Minibinder variants against a CopG family transcriptional regulator

The target is a CopG family transcriptional regulator: MSTSKDPKTKLTVSIDRNVLKDAKKIASERRIPVSRLIENYLKFLAKPEVYCFKCGEKFSVNKAEVCAKCGWIICTKCKACRCSLSEESAEVAYHMRKVYEDLLGGRVK

The starting binder is: ESFRRRMRRRLRELAKLLMNIYYRRNGLSPTFDPNNPTIEDFEIAYSILQQFVPKEEAEVFLLLFIIFLLN

Structure prediction before any mutation:
Amino acid sequence: MSTSKDPKTKLTVSIDRNVLKDAKKIASERRIPVSRLIENYLKFLAKPEVYCFKCGEKFSVNKAEVCAKCGWIICTKCKACRCSLSEESAEVAYHMRKVYEDLLGGRVK
Amino acid sequence: ESFRRRMRRRLRELAKLLMNIYYRRNGLSPTFDPNNPTIEDFEIAYSILQQFVPKEEAEVFLLLFIIFLLN
């Protein structure tokens, strides 16, 4: 938790030129700074949290309980799992959570 | 399966799902090629994803689509 008085710092990375060019184009069109996209990604890696697809509560992936019936993580606030979602929302949630699982457990050397 | 290959596969599956939601909702024939996605594809997928999750979370996935799927 940074205070408002902490200065921003710089990050230097090596990134594919075409990837950066395309990221800048999309970021400009959506009025999102590239640095914000990177910072949001780094925040997720440092503290993995997801939003509940039913109530919108942000909760920790690492501490969430798993539903015995459907095998999904349970929202810490409203206790929703796959069983509480429409089929379309459940499909989106499933694929997003597979990405999260790989990011958290599939780190490369 | 390597981390990069698995991540690409997961993100392709998600992008395809989001694009198919877009096509269904608009009565369009699918045209998305997961092997050759464009910036315009990711803009559509990002817009659809925001109907399910807050902007902050959708922005994470937009970055992931760019990093892993856009060559």
């Amino acid at each position: 938790m940074s205070t408002s008085k902490d200065p921003k710092t710089k990050l230097t990375v090596s990134i594919d030129r075409n990837v950066l060019k395309d990221a800048k184009k999309i970021a400009s069109e959506r009025r999102i700074p590239v640095s914000r996209l990177i910072e949001n990604y780094l925040k997720f890696l440092a503290k993995p949290e997801v939003y509940c697809f039913k109530c919108g509560e942000k909760f920790s992936v690492n501490k969430a309980e798993v539903c015995a019936k459907c095998g999904w993580i349970i929202c810490t606030k409203c206790k929703a799992c796959r069983c509480s979602l429409s089929e379309e929302s459940a499909e989106v949630a499933y694929h997003m959570r597979k990405v999260y699982e790989d990011l958290l457990g599939g780190r490369v050397k | 399966e390597s981390f990069r290959r698995r991540m690409r596969r997961r993100l392709r599956e998600l992008a395809k799902l989001l694009m198919n939601i877009y096509y269904r909702r608009n009565g369009l024939s699918p045209t998305f090629d997961p092997n050759n996605p464009t910036i315009e594809d990711f803009e559509i997928a990002y817009s659809i994803l925001q109907q399910f999750v807050p902007k902050e979370e959708a922005e994470v996935f937009l970055l992931l689509f760019i990093i892993f799927l856009l060559n």

All structures and binding effects described here are computed, and none is measured.

The variant with isoleucine in place of Val60, in the binder's third helix, is predicted to have enhanced affinity. Valine rests against the target's Asn40, while isoleucine also reaches its Tyr41 and Phe44, so the extra carbon probably fills space beside these aromatic rings. This variant becomes the template, the best design so far, on which further substitutions are made and judged.

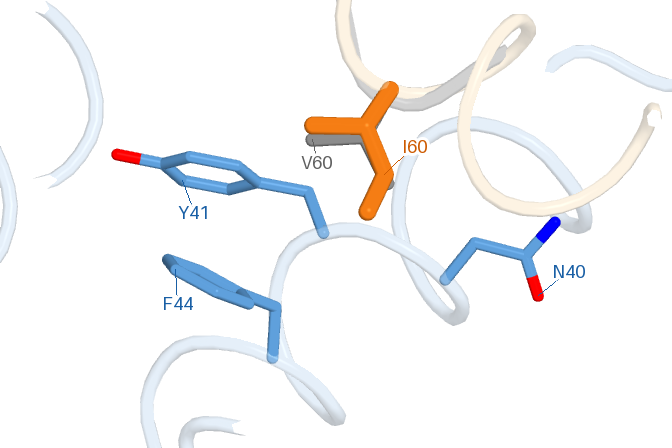
Isoleucine (orange) in place of Val60 (gray), with target residues Asn40, Tyr41 and Phe44 (blue). Each close-up shows one of several predicted models, with close polar atoms joined by dashes; the description keeps to bonds found in a majority of the models.

With histidine in place of Arg6, isoleucine in place of Leu49 and leucine in place of Phe61, the binder is expected to bind less tightly. Position 6 trades a salt bridge to target Asp102 for hydrogen bonds to target Asp102 and Arg107. Positions 49 and 61 both keep target Met96, but the latter loses target Val99 and Tyr100. No single substitution can be blamed.

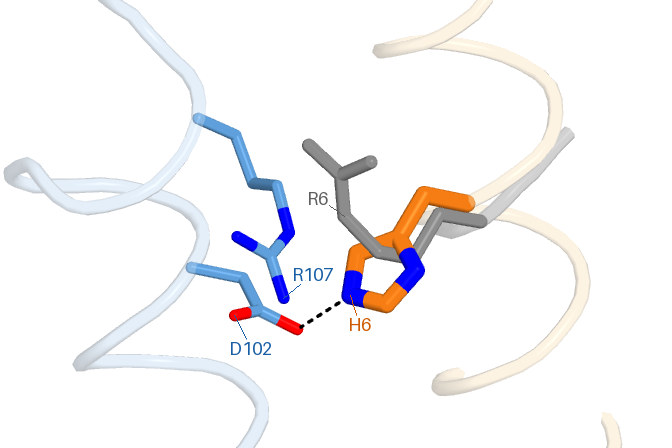
Histidine in place of Arg6, with target Asp102 and Arg107.

Aspartate in place of Phe61 is modeled next, and it appears to leave binding about the same. The ring's packing on target Met96 and Val99 disappears, while aspartate stays against target Tyr100 and hydrogen-bonds to it, perhaps in compensation. The template keeps phenylalanine.

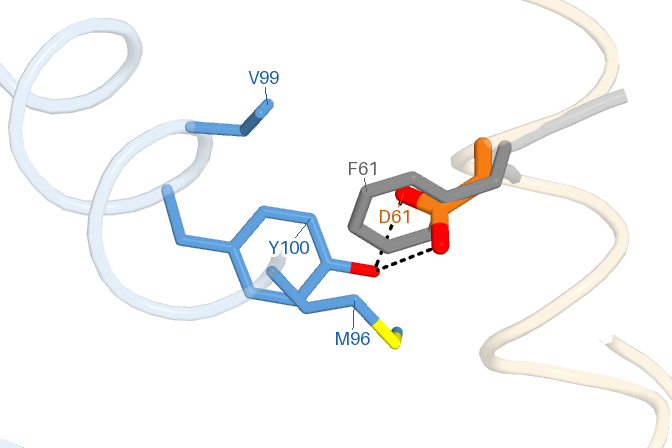
Aspartate in place of Phe61, with target Met96, Val99 and Tyr100.

Where tyrosine stands in place of Glu59, in the third helix, predicted affinity slips. Glutamate forms a salt bridge with the target's Arg36, hydrogen-bonds to its Asn40 and lies against its Ile32 and Leu37. Tyrosine retains only the Ile32 contact, suggesting that a bulky neutral ring suits this partly charged site poorly.

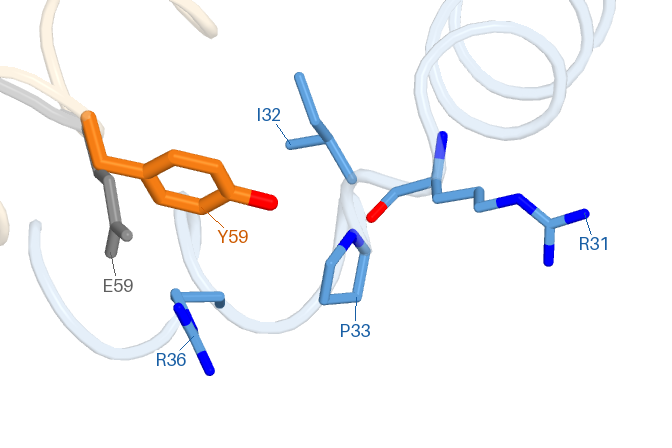
Tyrosine in place of Glu59, with the old binder overlaid on the new pose, near target Arg31, Ile32, Pro33 and Arg36.

Tyrosine in place of Leu14, in the first helix, is computed to be affinity-neutral. It keeps leucine's contacts with target His95 and Met96, and adds packing against target Val92 and a hydrogen bond to that residue's backbone. The contacts do not explain why this brings no gain, and leucine stays.

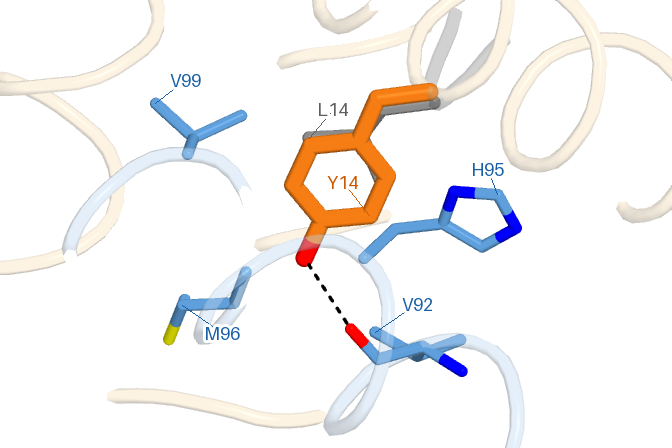
Tyrosine in place of Leu14, with target Val92, His95, Met96 and Val99.

With valine in place of Leu17, isoleucine in place of Glu43 and aspartate in place of Ser47, the binder is predicted to bind more tightly. Valine preserves packing on target Glu91, Val92 and His95. In the second helix, Glu43 lies against target Arg30 but close to the like charge of target Glu29, whereas isoleucine simply packs against Glu29. Ser47 has no steady partner, whereas aspartate forms a salt bridge with Arg30. Better charge matching may explain the gain, though this variant cannot separate the effects. All three substitutions enter the template.

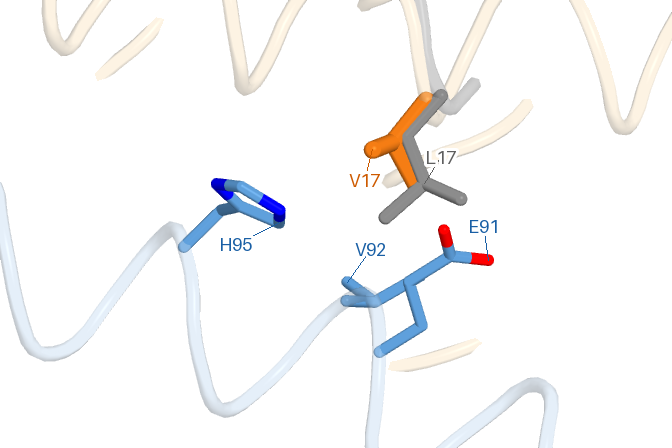
Valine in place of Leu17, with target Glu91, Val92 and His95.

Modeled together, glutamate in place of Asp47, valine in place of Leu49 and tyrosine in place of Glu57 appear to impair binding. Position 47 still pairs with target Arg30, and position 49 still touches target Met96. Position 57 loses Met96 and its hydrogen bond to target Tyr100, instead touching target Lys58 and bonding to the backbone of target Glu49. That rearrangement is a plausible cause, but it is not tested alone.

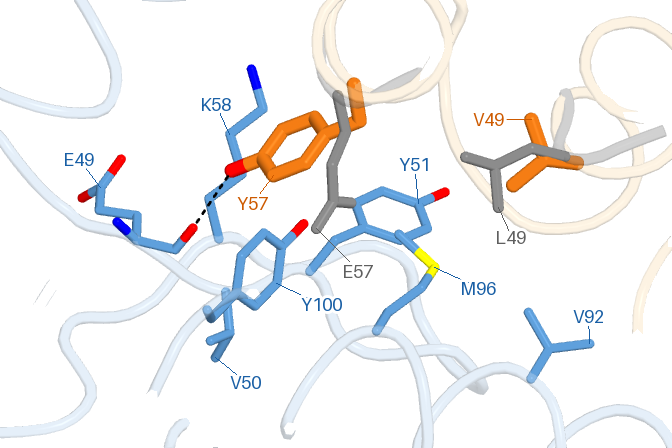
Tyrosine in place of Glu57 and valine in place of Leu49, with target residues including Glu49, Tyr51, Lys58, Met96 and Tyr100.

Where aspartate stands in place of Lys55, at the start of the third helix, computed affinity is preserved. A positive charge near target Arg36 is removed, but aspartate finds no lasting partner, which may be why nothing is gained. The template keeps lysine.

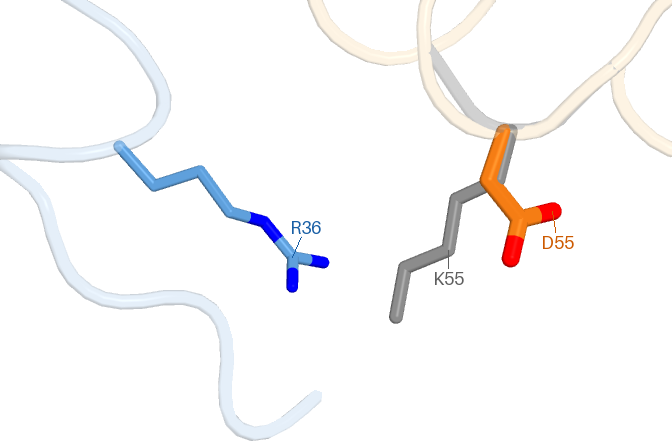
Aspartate in place of Lys55, with target Arg36.

The variant with arginine in place of Glu13, in the first helix, is predicted to be affinity-neutral. Glutamate only grazes target His95, while arginine lies against it. This peripheral contact seems to matter little, and the substitution is not kept.

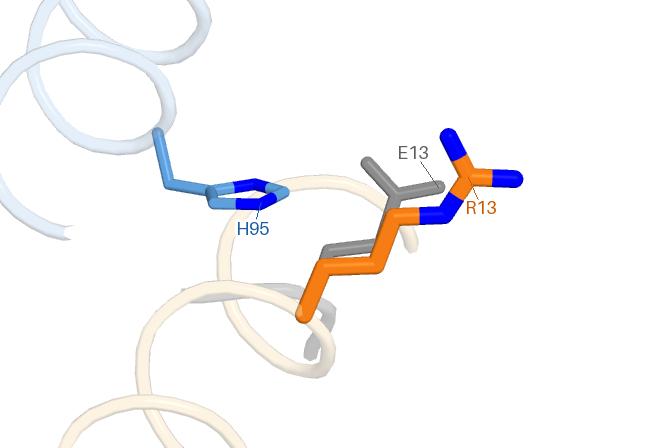
Arginine in place of Glu13, with target His95.

With alanine in place of Leu63, the binder is expected to hold the target less tightly. Leucine extends from the third helix onto target Leu37 and Tyr41, whereas alanine scarcely reaches Leu37. Lost hydrophobic packing is the likely cost, although the distant salt bridge from binder Arg6 to target Asp102 also disappears.

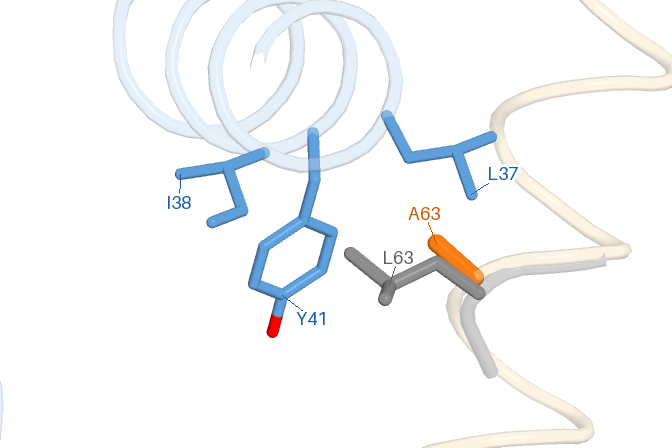
Alanine in place of Leu63, with target Leu37, Ile38 and Tyr41.

The next model has threonine in place of Glu13, and binding appears essentially unaffected. Like arginine, threonine makes fuller contact with target His95 than glutamate does, again without benefit. The position seems tolerant, and the template is unchanged.

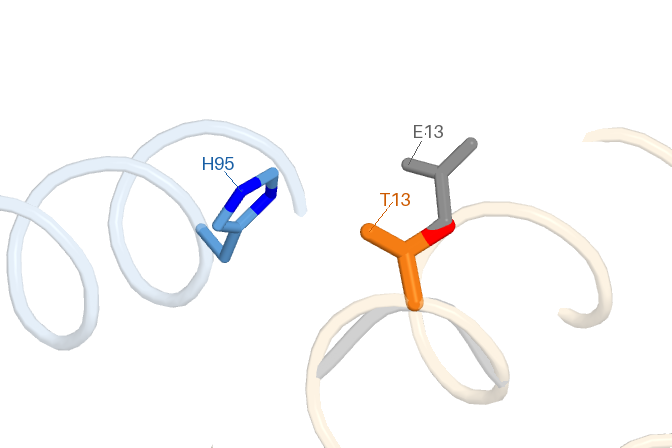
Threonine in place of Glu13, with target His95.

Where the binder has histidine in place of Phe52, phenylalanine in place of Glu59 and asparagine in place of Leu64, predicted affinity falls steeply. In the template, Phe52 nestles among target Phe53, Glu88, Ser89 and Val92, binder Glu59 pairs with target Arg36, and binder Leu64 only brushes the target. The variant cannot be placed reliably, so its contacts are unknown. Disturbing both aromatic packing and a salt bridge could account for the drop.

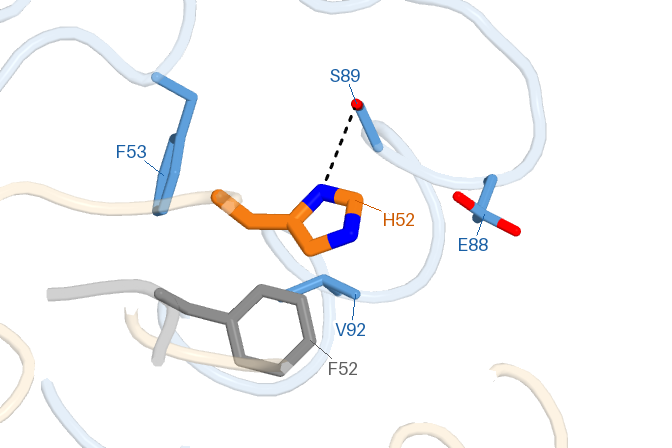
Histidine in place of Phe52, with target Phe53, Glu88, Ser89 and Val92.

Aspartate in place of Leu11, in the first helix, is an affinity-neutral change in the computed complex. Leucine's packing on target Val99 mostly vanishes. Shifts elsewhere, including a new salt bridge from binder Glu57 to target Lys58, may offset the loss. Leucine remains in the template.

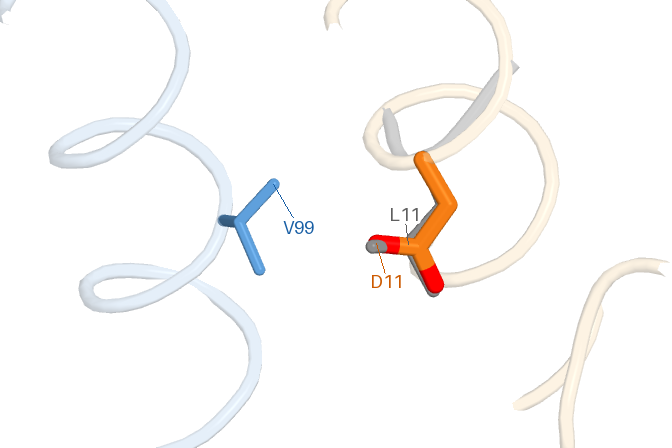
Aspartate in place of Leu11, with target Val99.

With glutamine in place of Asp47, the binder is predicted to bind less tightly. The salt bridge to target Arg30 gives way to a glancing contact from the neutral amide. Because this substitution is made alone, it supports the inference that a negative charge here is useful.

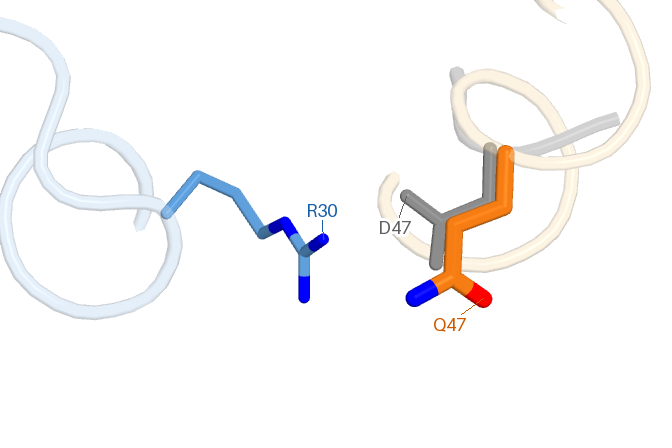
Glutamine in place of Asp47, with target Arg30.

Isoleucine in place of Phe42, in the second helix, appears to enhance binding when modeled. Phenylalanine hardly meets target Ile26, but isoleucine settles against it, and the binder's neighboring Ile43 now does too. The smaller, branched side chain probably fits this hydrophobic surface better, and it joins the template.

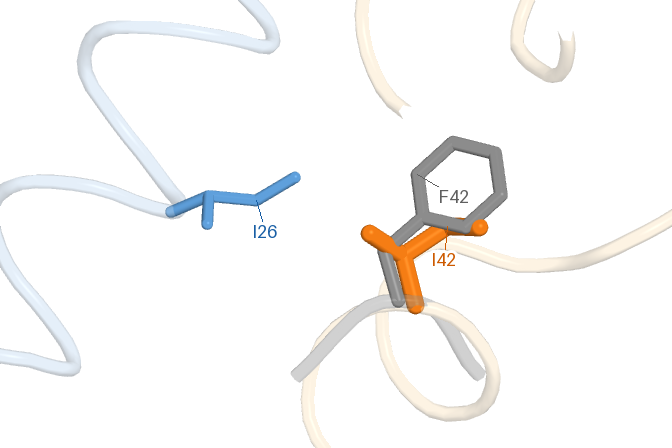
Isoleucine in place of Phe42, with target Ile26.

Where the binder carries leucine in place of Pro54, valine in place of Ile60 and tryptophan in place of Phe61, computed affinity declines. Loop position 54 loses target Tyr51, and position 60 exchanges target Phe44 for Asn40. Tryptophan keeps phenylalanine's contacts and adds a hydrogen bond to target Tyr100. The result agrees with the earlier preference for isoleucine over valine, though the other substitutions may contribute.

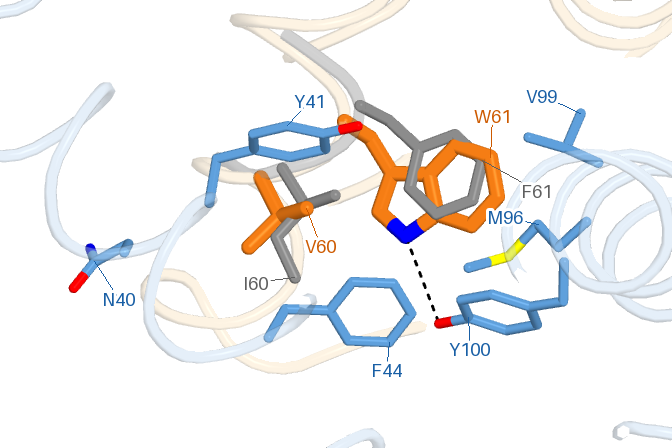
Tryptophan in place of Phe61 and valine in place of Ile60, with target Asn40, Tyr41, Phe44, Met96, Val99 and Tyr100.

The best design overall carries Val17, Ile42, Ile43, Asp47 and Ile60, and is predicted to bind far better than the starting binder, with a confidently modeled interface.

Its sequence is: ESFRRRMRRRLRELAKVLMNIYYRRNGLSPTFDPNNPTIEDIIIAYDILQQFVPKEEAEIFLLLFIIFLLN

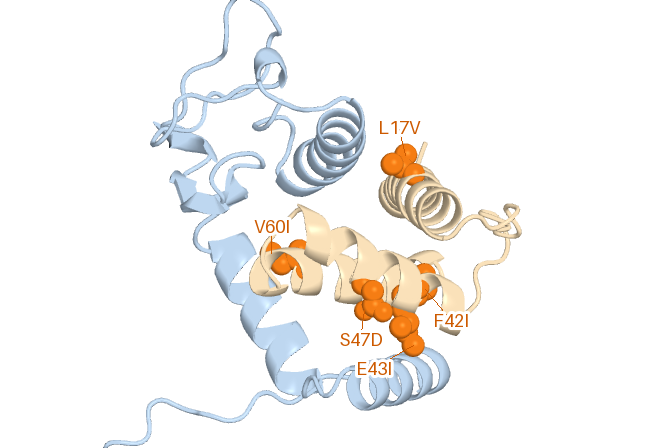
The final complex, with the target pale blue, the binder pale orange and side chains that differ from the start as orange spheres.

Against this target, the predictions favor well-fitted aliphatic side chains: isoleucine at binder position 60 for target Tyr41 and Phe44, leucine at 63 for target Leu37 and Tyr41, and isoleucine at 42 for target Ile26. They also favor acids facing the target's arginines, with aspartate at 47 for Arg30 and glutamate at 59 for Arg36. Evidence from combined substitutions, which is less certain, supports a nonpolar residue at 43 beside target Glu29 and keeping the binder's Phe52, Pro54 and Glu57.

The predictions disfavor shortening the side chains at binder positions 60 and 63 or replacing the acids at 47 and 59 with neutral residues. Positions 11, 13, 14, 55 and 61 tolerate the single substitutions tried, and an added contact there does not by itself improve predicted binding.